# Mutating a nanobody against dephospho-CoA kinase

The target is dephospho-CoA kinase from Erysipelotrichaceae.

Target sequence: MSDKKVIGLTGTMGSGKSTVRKLLSDRLAAIDCDELSARLLEPGNKGYESLKEAGMLYVDPNGFQDKQKTAELVFSNPKYKKQYERILHPLILEEMDEWANRQTEDCVIEVPLLFELNLQDRFDETWTVTASEPVALARTKQNRHIDIEQQLARRKHQMPDSLKIELADRVITNDGSLNDLKAQLDVLLEKLHS

Starting nanobody, numbered sequentially along the chain: QVQLQESGGGLVQAGGSLTLSCAVSGLTFRILAVGWFRQAPGKEREFVAAIIWRRGKTYYTDSVKGRFTISRDNAKNTVFLQMNSLKPEDTAVYYCAADLYNIRSILKDGDEVSYWGQGTQVTVSS

Predicted complex (target, then binder):
Amino acid sequence: MSDKKVIGLTGTMGSGKSTVRKLLSDRLAAIDCDELSARLLEPGNKGYESLKEAGMLYVDPNGFQDKQKTAELVFSNPKYKKQYERILHPLILEEMDEWANRQTEDCVIEVPLLFELNLQDRFDETWTVTASEPVALARTKQNRHIDIEQQLARRKHQMPDSLKIELADRVITNDGSLNDLKAQLDVLLEKLHS
Amino acid sequence: QVQLQESGGGLVQAGGSLTLSCAVSGLTFRILAVGWFRQAPGKEREFVAAIIWRRGKTYYTDSVKGRFTISRDNAKNTVFLQMNSLKPEDTAVYYCAADLYNIRSILKDGDEVSYWGQGTQVTVSS
Repeated sequence: MSDKKVIGLTGTMGSGKSTVRKLLSDRLAAIDCDELSARLLEPGNKGYESLKEAGMLYVDPNGFQDKQKTAELVFSNPKYKKQYERILHPLILEEMDEWANRQTEDCVIEVPLLFELNLQDRFDETWTVTASEPVALARTKQNRHIDIEQQLARRKHQMPDSLKIELADRVITNDGSLNDLKAQLDVLLEKLHS
Repeated sequence: QVQLQESGGGLVQAGGSLTLSCAVSGLTFRILAVGWFRQAPGKEREFVAAIIWRRGKTYYTDSVKGRFTISRDNAKNTVFLQMNSLKPEDTAVYYCAADLYNIRSILKDGDEVSYWGQGTQVTVSS
């Protein structure tokens, strides 16, 4: 293993972890774990073919995975969810490791459920983005009344920020301005190389 | 494909020390953890120590705590087991093991471990 660092970036919904990843992408390689999953699920790739071989692939008229139907099955059918995850999780972990291995410098992978899935040991450092609940709810879309209630319910299924702060190696607080956020990242990047 | 090659075994008197090495090669970027196991004649293989590949966190079985130290040399892709204050009951074949997915496989006495080395003999004379 080289002297480069592979950073796992996480945070609760509405914390702004995507904003942090995008700011970091100006300085180091950064990717979203969901993007890696999407690549695996393109026709001909390992995820797509593994699901097809297991009889678990549903396709749209163009031959791509039907993401809506798959999401509905994962949500509503525990047996499907368990088998889906059993097939996909090892492949996603392999893709993360291979992506990180291809980087010659420090890199970041955004992983929404990093601590919930006990993935911290796969990274050199883990960083969590936090925001207060009023700030987090305001940043998730405010446009639907049922969305606000659903978003609060989803937030309750993730680990609370207090636990993520305790588990993570570094904490990024996203309650202020974009410049405040950039200043925090400058400090963290300096410590990464010191 | 990950390959594991142990070395450093041998004969030592009680109270002595040995350092075992496990050279790790192949697709090492996929490794989650590396551990050491041992098997004495007529006994089941048992967990000794493990290290998380990237983070360096270590685990030990109770009987070796304070006497054995596991470490990793990142530059050489090598894991070491420093064994001090050796006792006759430490006599065994020592195996290096690597797991790609779950530290629990290593901590459960090697159940579902991804890769094994061939073993190196450690003999502690009284």

All structures and changes in binding described here are computed predictions, not measurements.

## Trial 1: Arg54His

Arg54, in the binder's CDR2, packs against the target's Val6, Arg122 and Phe123. It also donates a hydrogen bond to the backbone of Arg122 and forms a salt bridge with Asp124. With Arg54His, predicted binding deteriorates sharply.

The variant has no reliable placement on the target, so its contacts cannot be assigned. Histidine is shorter than arginine and mostly neutral at physiological pH, and it probably cannot reach both the backbone and the carboxylate. The starting design remains the parent, the best design so far and the basis for the next mutation.

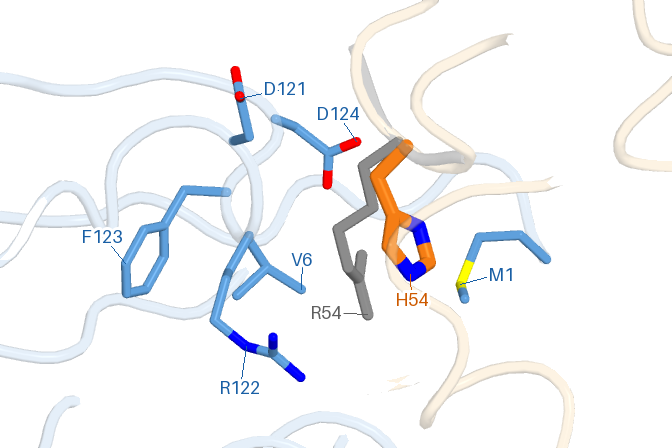
Arg54His laid onto the parent's pose, with the old side chain in gray, the new one in orange and target residues, including Val6, Arg122, Phe123 and Asp124, in blue. Dashes in these pictures mark polar contacts in a single prediction; the text follows the consensus of the predictions, so the two can differ.

## Trial 2: Ser105Arg

Ser105 lies in the binder's CDR3 and makes no persistent contact with the target. Introduced into the parent, Ser105Arg produces a predicted gain in binding.

The arginine makes no lasting contact either, so no direct interaction accounts for the gain. Added positive charge might suit the acidic target surface from a distance, or the loop might settle differently. Ser105Arg is carried forward.

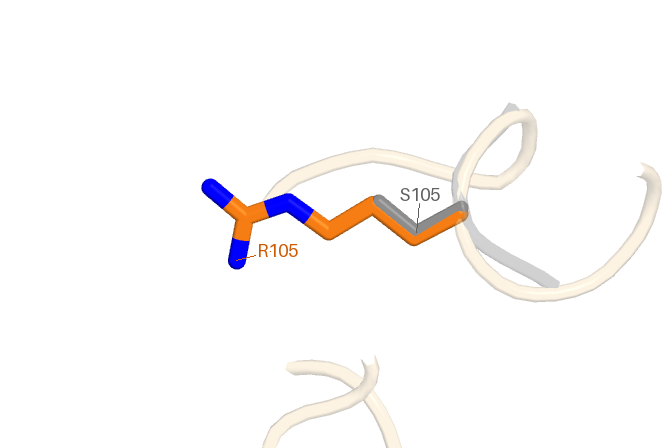
Ser105Arg, with no target residue near enough to show.

## Trial 3: Arg30His

Arg30, in the binder's CDR1, rests against Glu94 on a target helix and forms a salt bridge with it. Bearing the Arg30His substitution, the binder is predicted to bind less strongly.

The histidine touches the target's Glu94, Asp97 and Glu98, but forms a salt bridge with none of them. On this acidic stretch of helix, a complementary charge appears to be worth more than broader packing. The parent keeps Arg30.

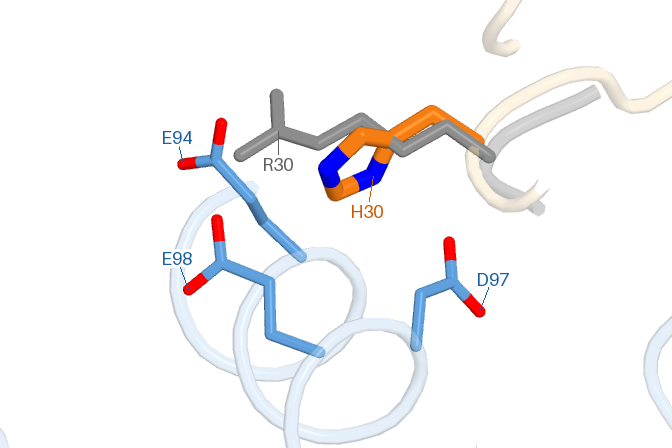
Arg30His beside the target's Glu94, Asp97 and Glu98.

## Trial 4: Arg55His

In the current parent, Arg55 of CDR2 packs on the target's Asp121, forms salt bridges with Asp121 and Asp169, and donates hydrogen bonds to the backbone of Phe123 and Asp124. Once it becomes histidine, the binder is expected to bind far more loosely.

No dependable pose emerges for the variant. Arginine's guanidinium group combines a positive charge with several hydrogen bond donors at the end of a long chain, which suits a site lined with carboxylates and backbone oxygens. A short imidazole side chain is unlikely to satisfy the same partners, and the mutation is dropped.

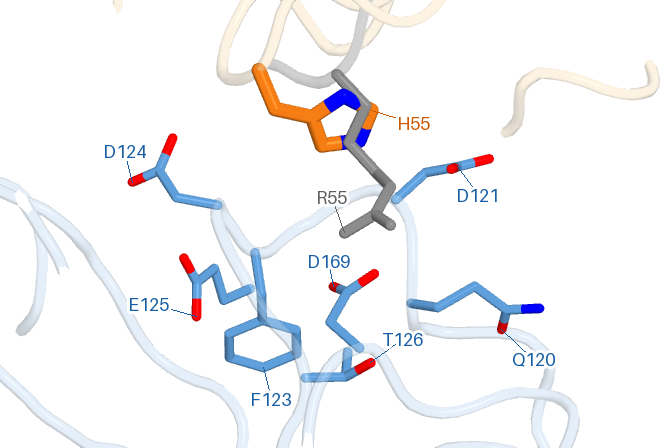
Arg55His with target residues including Asp121, Phe123, Asp124 and Asp169.

## Trial 5: Arg55Gly

The binder is altered by Arg55Gly, which removes the side chain linking this position to the target's Asp121, Asp169 and nearby backbone. Its predicted grip on the target is thereby greatly loosened.

Again the binder cannot be placed with confidence. Since glycine fails as histidine does, a poor fit of the histidine ring is unlikely to be the whole explanation. The simpler inference is that the interface depends on what arginine supplies. Arg55 stays.

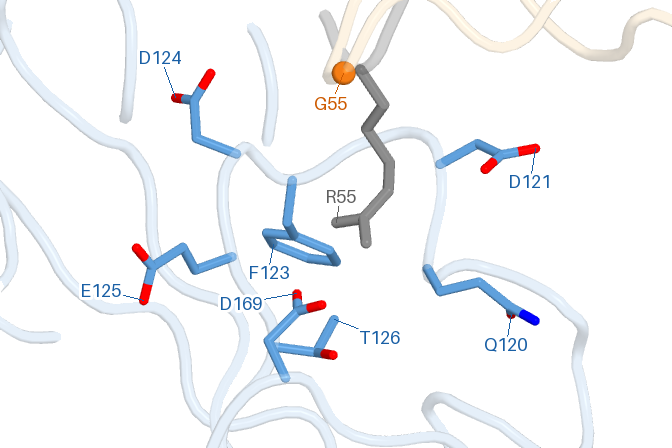
Arg55Gly laid onto the parent's pose, near the target's Asp121, Phe123, Asp124 and Asp169.

## Trial 6: Glu112Leu

Glu112, in the binder's CDR3, has no stable partner on the target. When leucine replaces it, computed binding deteriorates severely.

The variant's pose is uncertain, and the parent's contacts do not explain the loss. Exchanging a carboxylate for a hydrophobic group may disturb the loop in this particular sequence. The parent is unchanged.

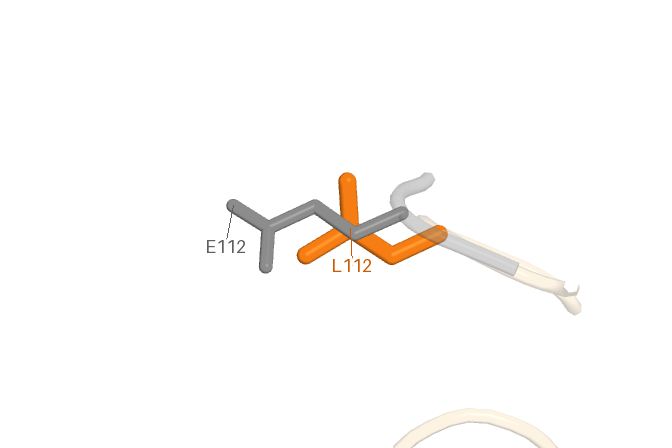
Glu112Leu, with no target residue within drawing distance.

## Trial 7: Arg104Glu

The binder's Arg104 sits next to the recently introduced Arg105 in CDR3 and does not consistently touch the target. Introduced into the parent, the charge reversal Arg104Glu produces a gain in modelled binding.

The glutamate also stays clear of the target, and elsewhere the binder's Arg55 loses its salt bridge to Asp121, so the contacts offer no reason for the gain. The result does argue against simply adding positive charge to attract an acidic surface. An effect within CDR3, such as relief of repulsion between neighbouring arginines, is possible. Arg104Glu joins Ser105Arg in the parent.

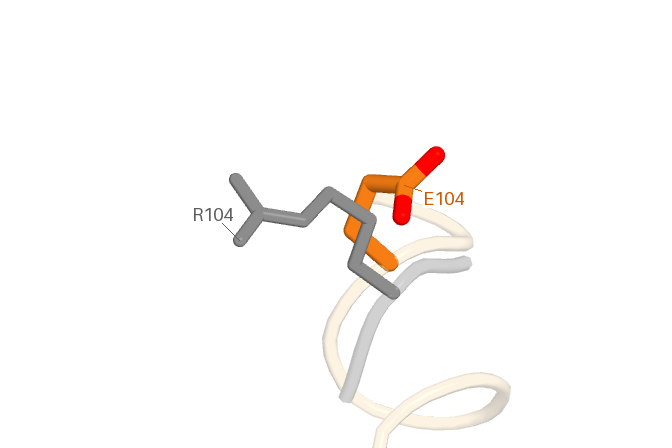
Arg104Glu, with no target residue close enough to appear.

## Trial 8: Gly110Arg

Gly110 is another CDR3 residue of the binder without a regular target contact. Bearing the Gly110Arg substitution, the binder is expected to bind less strongly.

The new arginine finds no partner on the target. Meanwhile the binder's Arg30, which in this parent packs on the target's Asp97 and forms a salt bridge with it, loses both interactions. Glycine allows backbone angles that other residues disfavour, so replacing it may shift the loop and the pose in this background. The mutation is not kept.

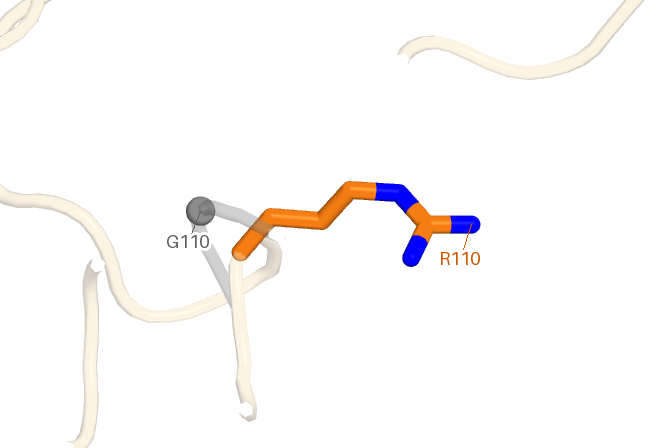
Gly110Arg, with no target residue in range of the close-up.

## Trial 9: Glu112Leu

Glu112Leu now enters a parent carrying Arg104Glu/Ser105Arg, in which Glu112 still lacks a consistent target contact. With the leucine in place, the binder is predicted to bind much more loosely.

The leucine does not engage the target, but the binder's Arg30 again loses its packing and salt bridge with Asp97. The effect therefore seems indirect, although the contacts do not show how it passes from CDR3 to CDR1. Glu112 is retained.

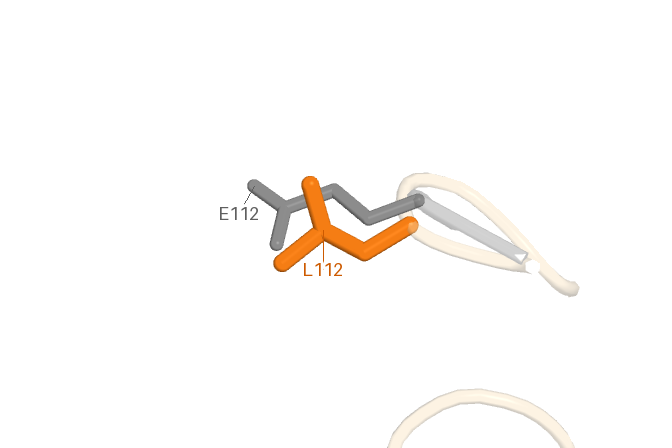
Glu112Leu, with no target residue nearby to draw.

## Trial 10: Leu32Val

Leu32, in the binder's CDR1, packs against the target's Asp121 and Arg122. The binder is altered by Leu32Val, and its modelled grip is thereby tightened.

Valine keeps both packing partners with one carbon fewer. Elsewhere, the binder's Tyr101 gains packing on the target's Leu93, while Arg30 loses its salt bridge with Glu94 and Arg55 stops packing on Asp121. The smaller side chain may let the binder settle at a slightly different angle, trading those contacts for a hydrophobic one. The parent becomes Leu32Val/Arg104Glu/Ser105Arg.

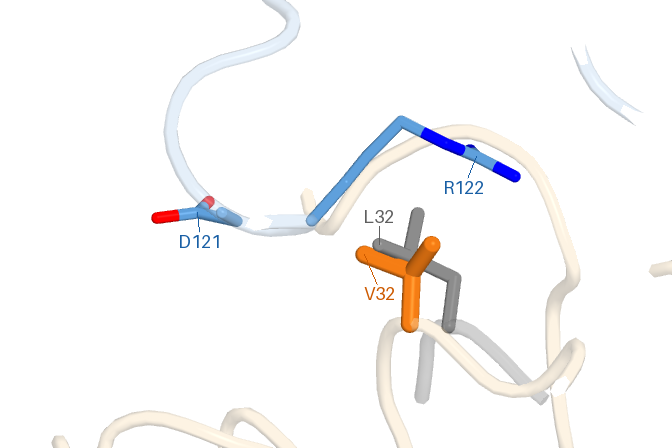
Leu32Val against the target's Asp121 and Arg122.

## Trial 11: Asp109Asn

Asp109, in the binder's CDR3, forms no lasting interaction with the target. With Asp109Asn, which removes the charge while preserving the shape, predicted binding holds steady.

The asparagine likewise makes no regular contact, suggesting that the charge here matters little to the interface. Without a gain, the mutation is not carried forward.

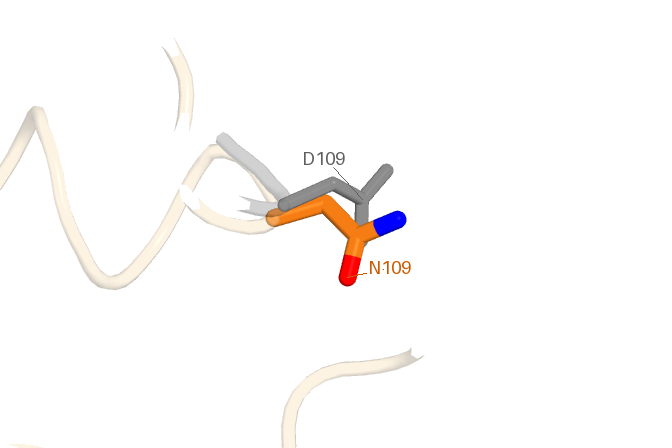
Asp109Asn, with no target residue near enough to include.

## Trial 12: Arg55Asn

In this parent, the binder's Arg55 retains its hydrogen bonds to the backbone of the target's Phe123 and Asp124, along with its salt bridge to Asp169. Introduced here, Arg55Asn produces a loss in computed binding.

Asparagine only grazes the target's Asp121 and Phe123, and the binder's Arg54 picks up some packing on Asp124. An amide can donate hydrogen bonds, but this one probably lacks the reach and charge the site calls for. The loss is smaller than with histidine or glycine, though the different parent prevents a direct comparison. Arg55 remains.

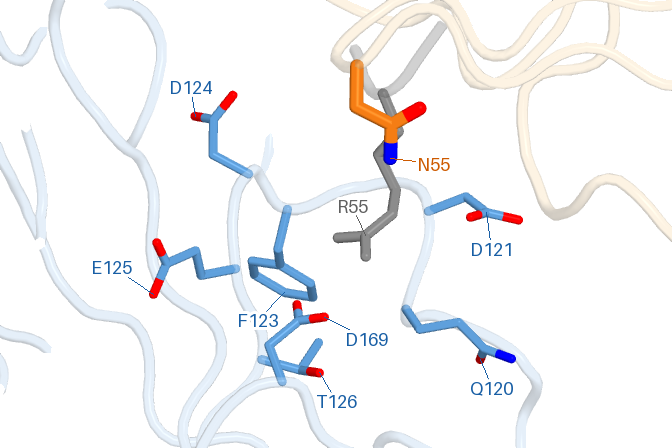
Arg55Asn among the target's Asp121, Phe123, Asp124 and Asp169.

## Trial 13: Glu112Leu

Glu112Leu is next made in the parent containing Val32, where Glu112 again has no settled contact with the target. Bearing this substitution, the binder is predicted to bind with essentially unchanged strength.

The leucine stays off the target, as in trial 9, yet the large penalty has gone. The parents in these two trials differ only by Leu32Val, so valine may make the pose more tolerant of changes in CDR3. The mutation brings no benefit and is left out.

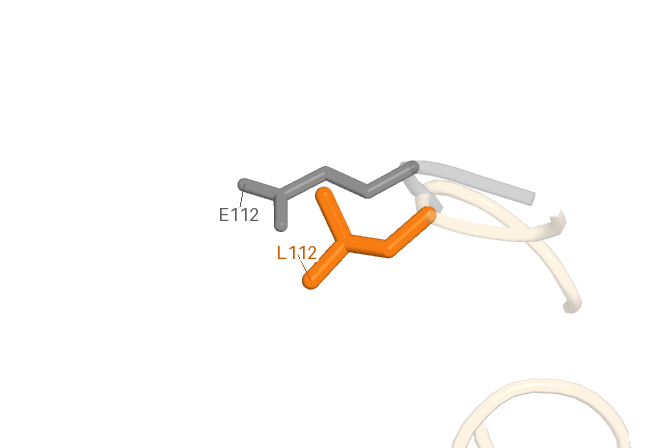
Glu112Leu, with no target residue close enough to display.

## Trial 14: Gly110Arg

Gly110, still without a persistent target contact, is changed to arginine in the same Val32 parent. The binder is expected to bind about as before.

The arginine remains unpaired with the target, but this time Arg30 keeps its hold on the target's Asp97. As at position 112, a mutation that is costly with Leu32 is tolerated with Val32, which supports the idea of a more robust pose. The parent keeps Gly110.

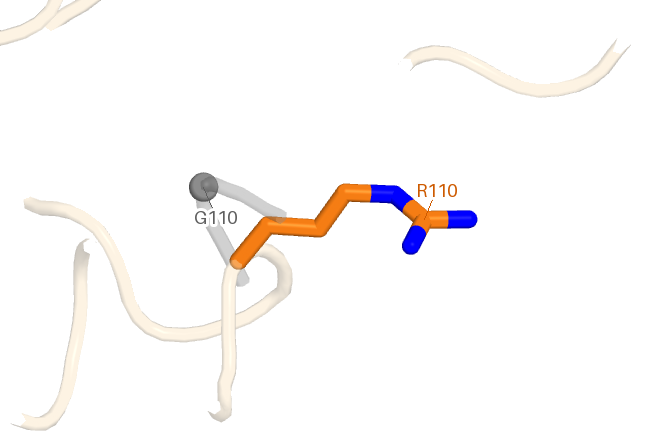
Gly110Arg, with no target residue lying close enough to draw.

## Trial 15: Asp111Glu

Asp111, in the binder's CDR3, has no consistent target partner. The binder is altered by Asp111Glu, and its predicted grip stays much as it was.

The side chain gains a methylene group and keeps its charge, but still makes no sustained contact. Such a conservative change probably leaves the loop undisturbed. It is not adopted.

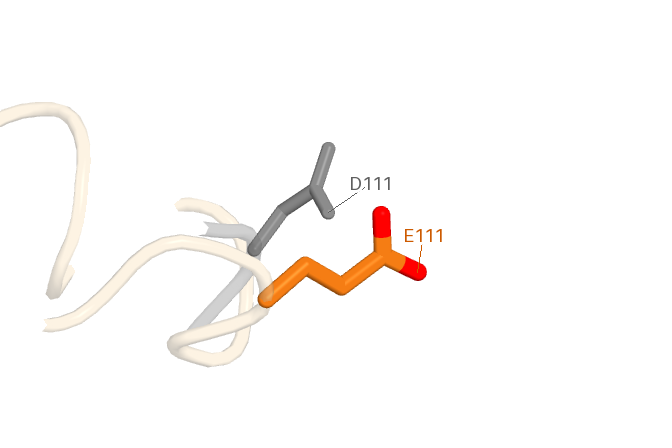
Asp111Glu, with no target residue in the immediate vicinity.

## The design carrying Leu32Val/Arg104Glu/Ser105Arg

The best design overall is the parent established in trial 10. It is predicted to bind far better than the starting nanobody, and its interface is modelled with confidence.

Final sequence: QVQLQESGGGLVQAGGSLTLSCAVSGLTFRIVAVGWFRQAPGKEREFVAAIIWRRGKTYYTDSVKGRFTISRDNAKNTVFLQMNSLKPEDTAVYYCAADLYNIERILKDGDEVSYWGQGTQVTVSS

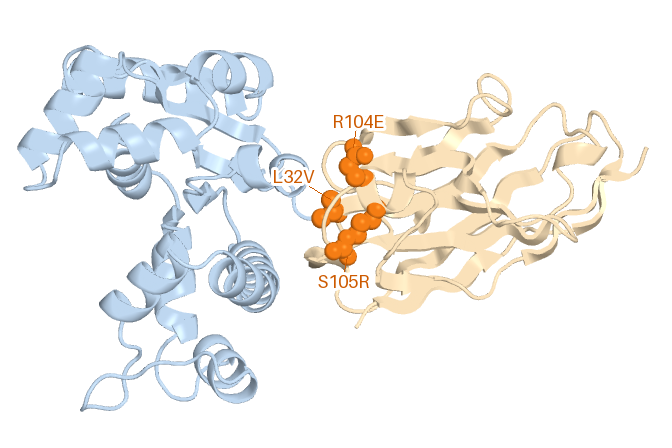
The whole final complex, with the target in pale blue, the binder in pale orange and the side chains of Leu32Val/Arg104Glu/Ser105Arg as orange spheres.

## What this target wants from a binder

The predictions favour long, positively charged hydrogen bond donors at binder positions 54 and 55. Arg54 packs on the target's Val6 and Phe123, bonds to the backbone of Arg122 and pairs with Asp124. Arg55 bonds to the backbone of Phe123 and Asp124 and pairs with Asp169. Arginine is also preferred over histidine at position 30, where it ends up paired with the target's Asp97, despite lying near the like charge of Arg122.

At position 32, a compact hydrophobic side chain is favoured, with valine outperforming leucine against the target's Asp121 and Arg122. Several untested binder residues complete the modelled interface. Phe29 lies on the target's Asp97, Glu98 and Asn101, Ile52 on Asp121, framework Arg72 on Met1, and Tyr101 on Leu93, while the backbones of Leu100 and Tyr101 form hydrogen bonds with Arg122.

Away from direct contact, the predictions favour Glu104 and Arg105, for reasons the contacts leave open. Mutations at positions 109 to 112 bring no predicted gain, and Gly110Arg and Glu112Leu are costly while Leu32 is present. Above all, the predictions argue against shortening or neutralising the arginines that face the target's carboxylates and exposed backbone.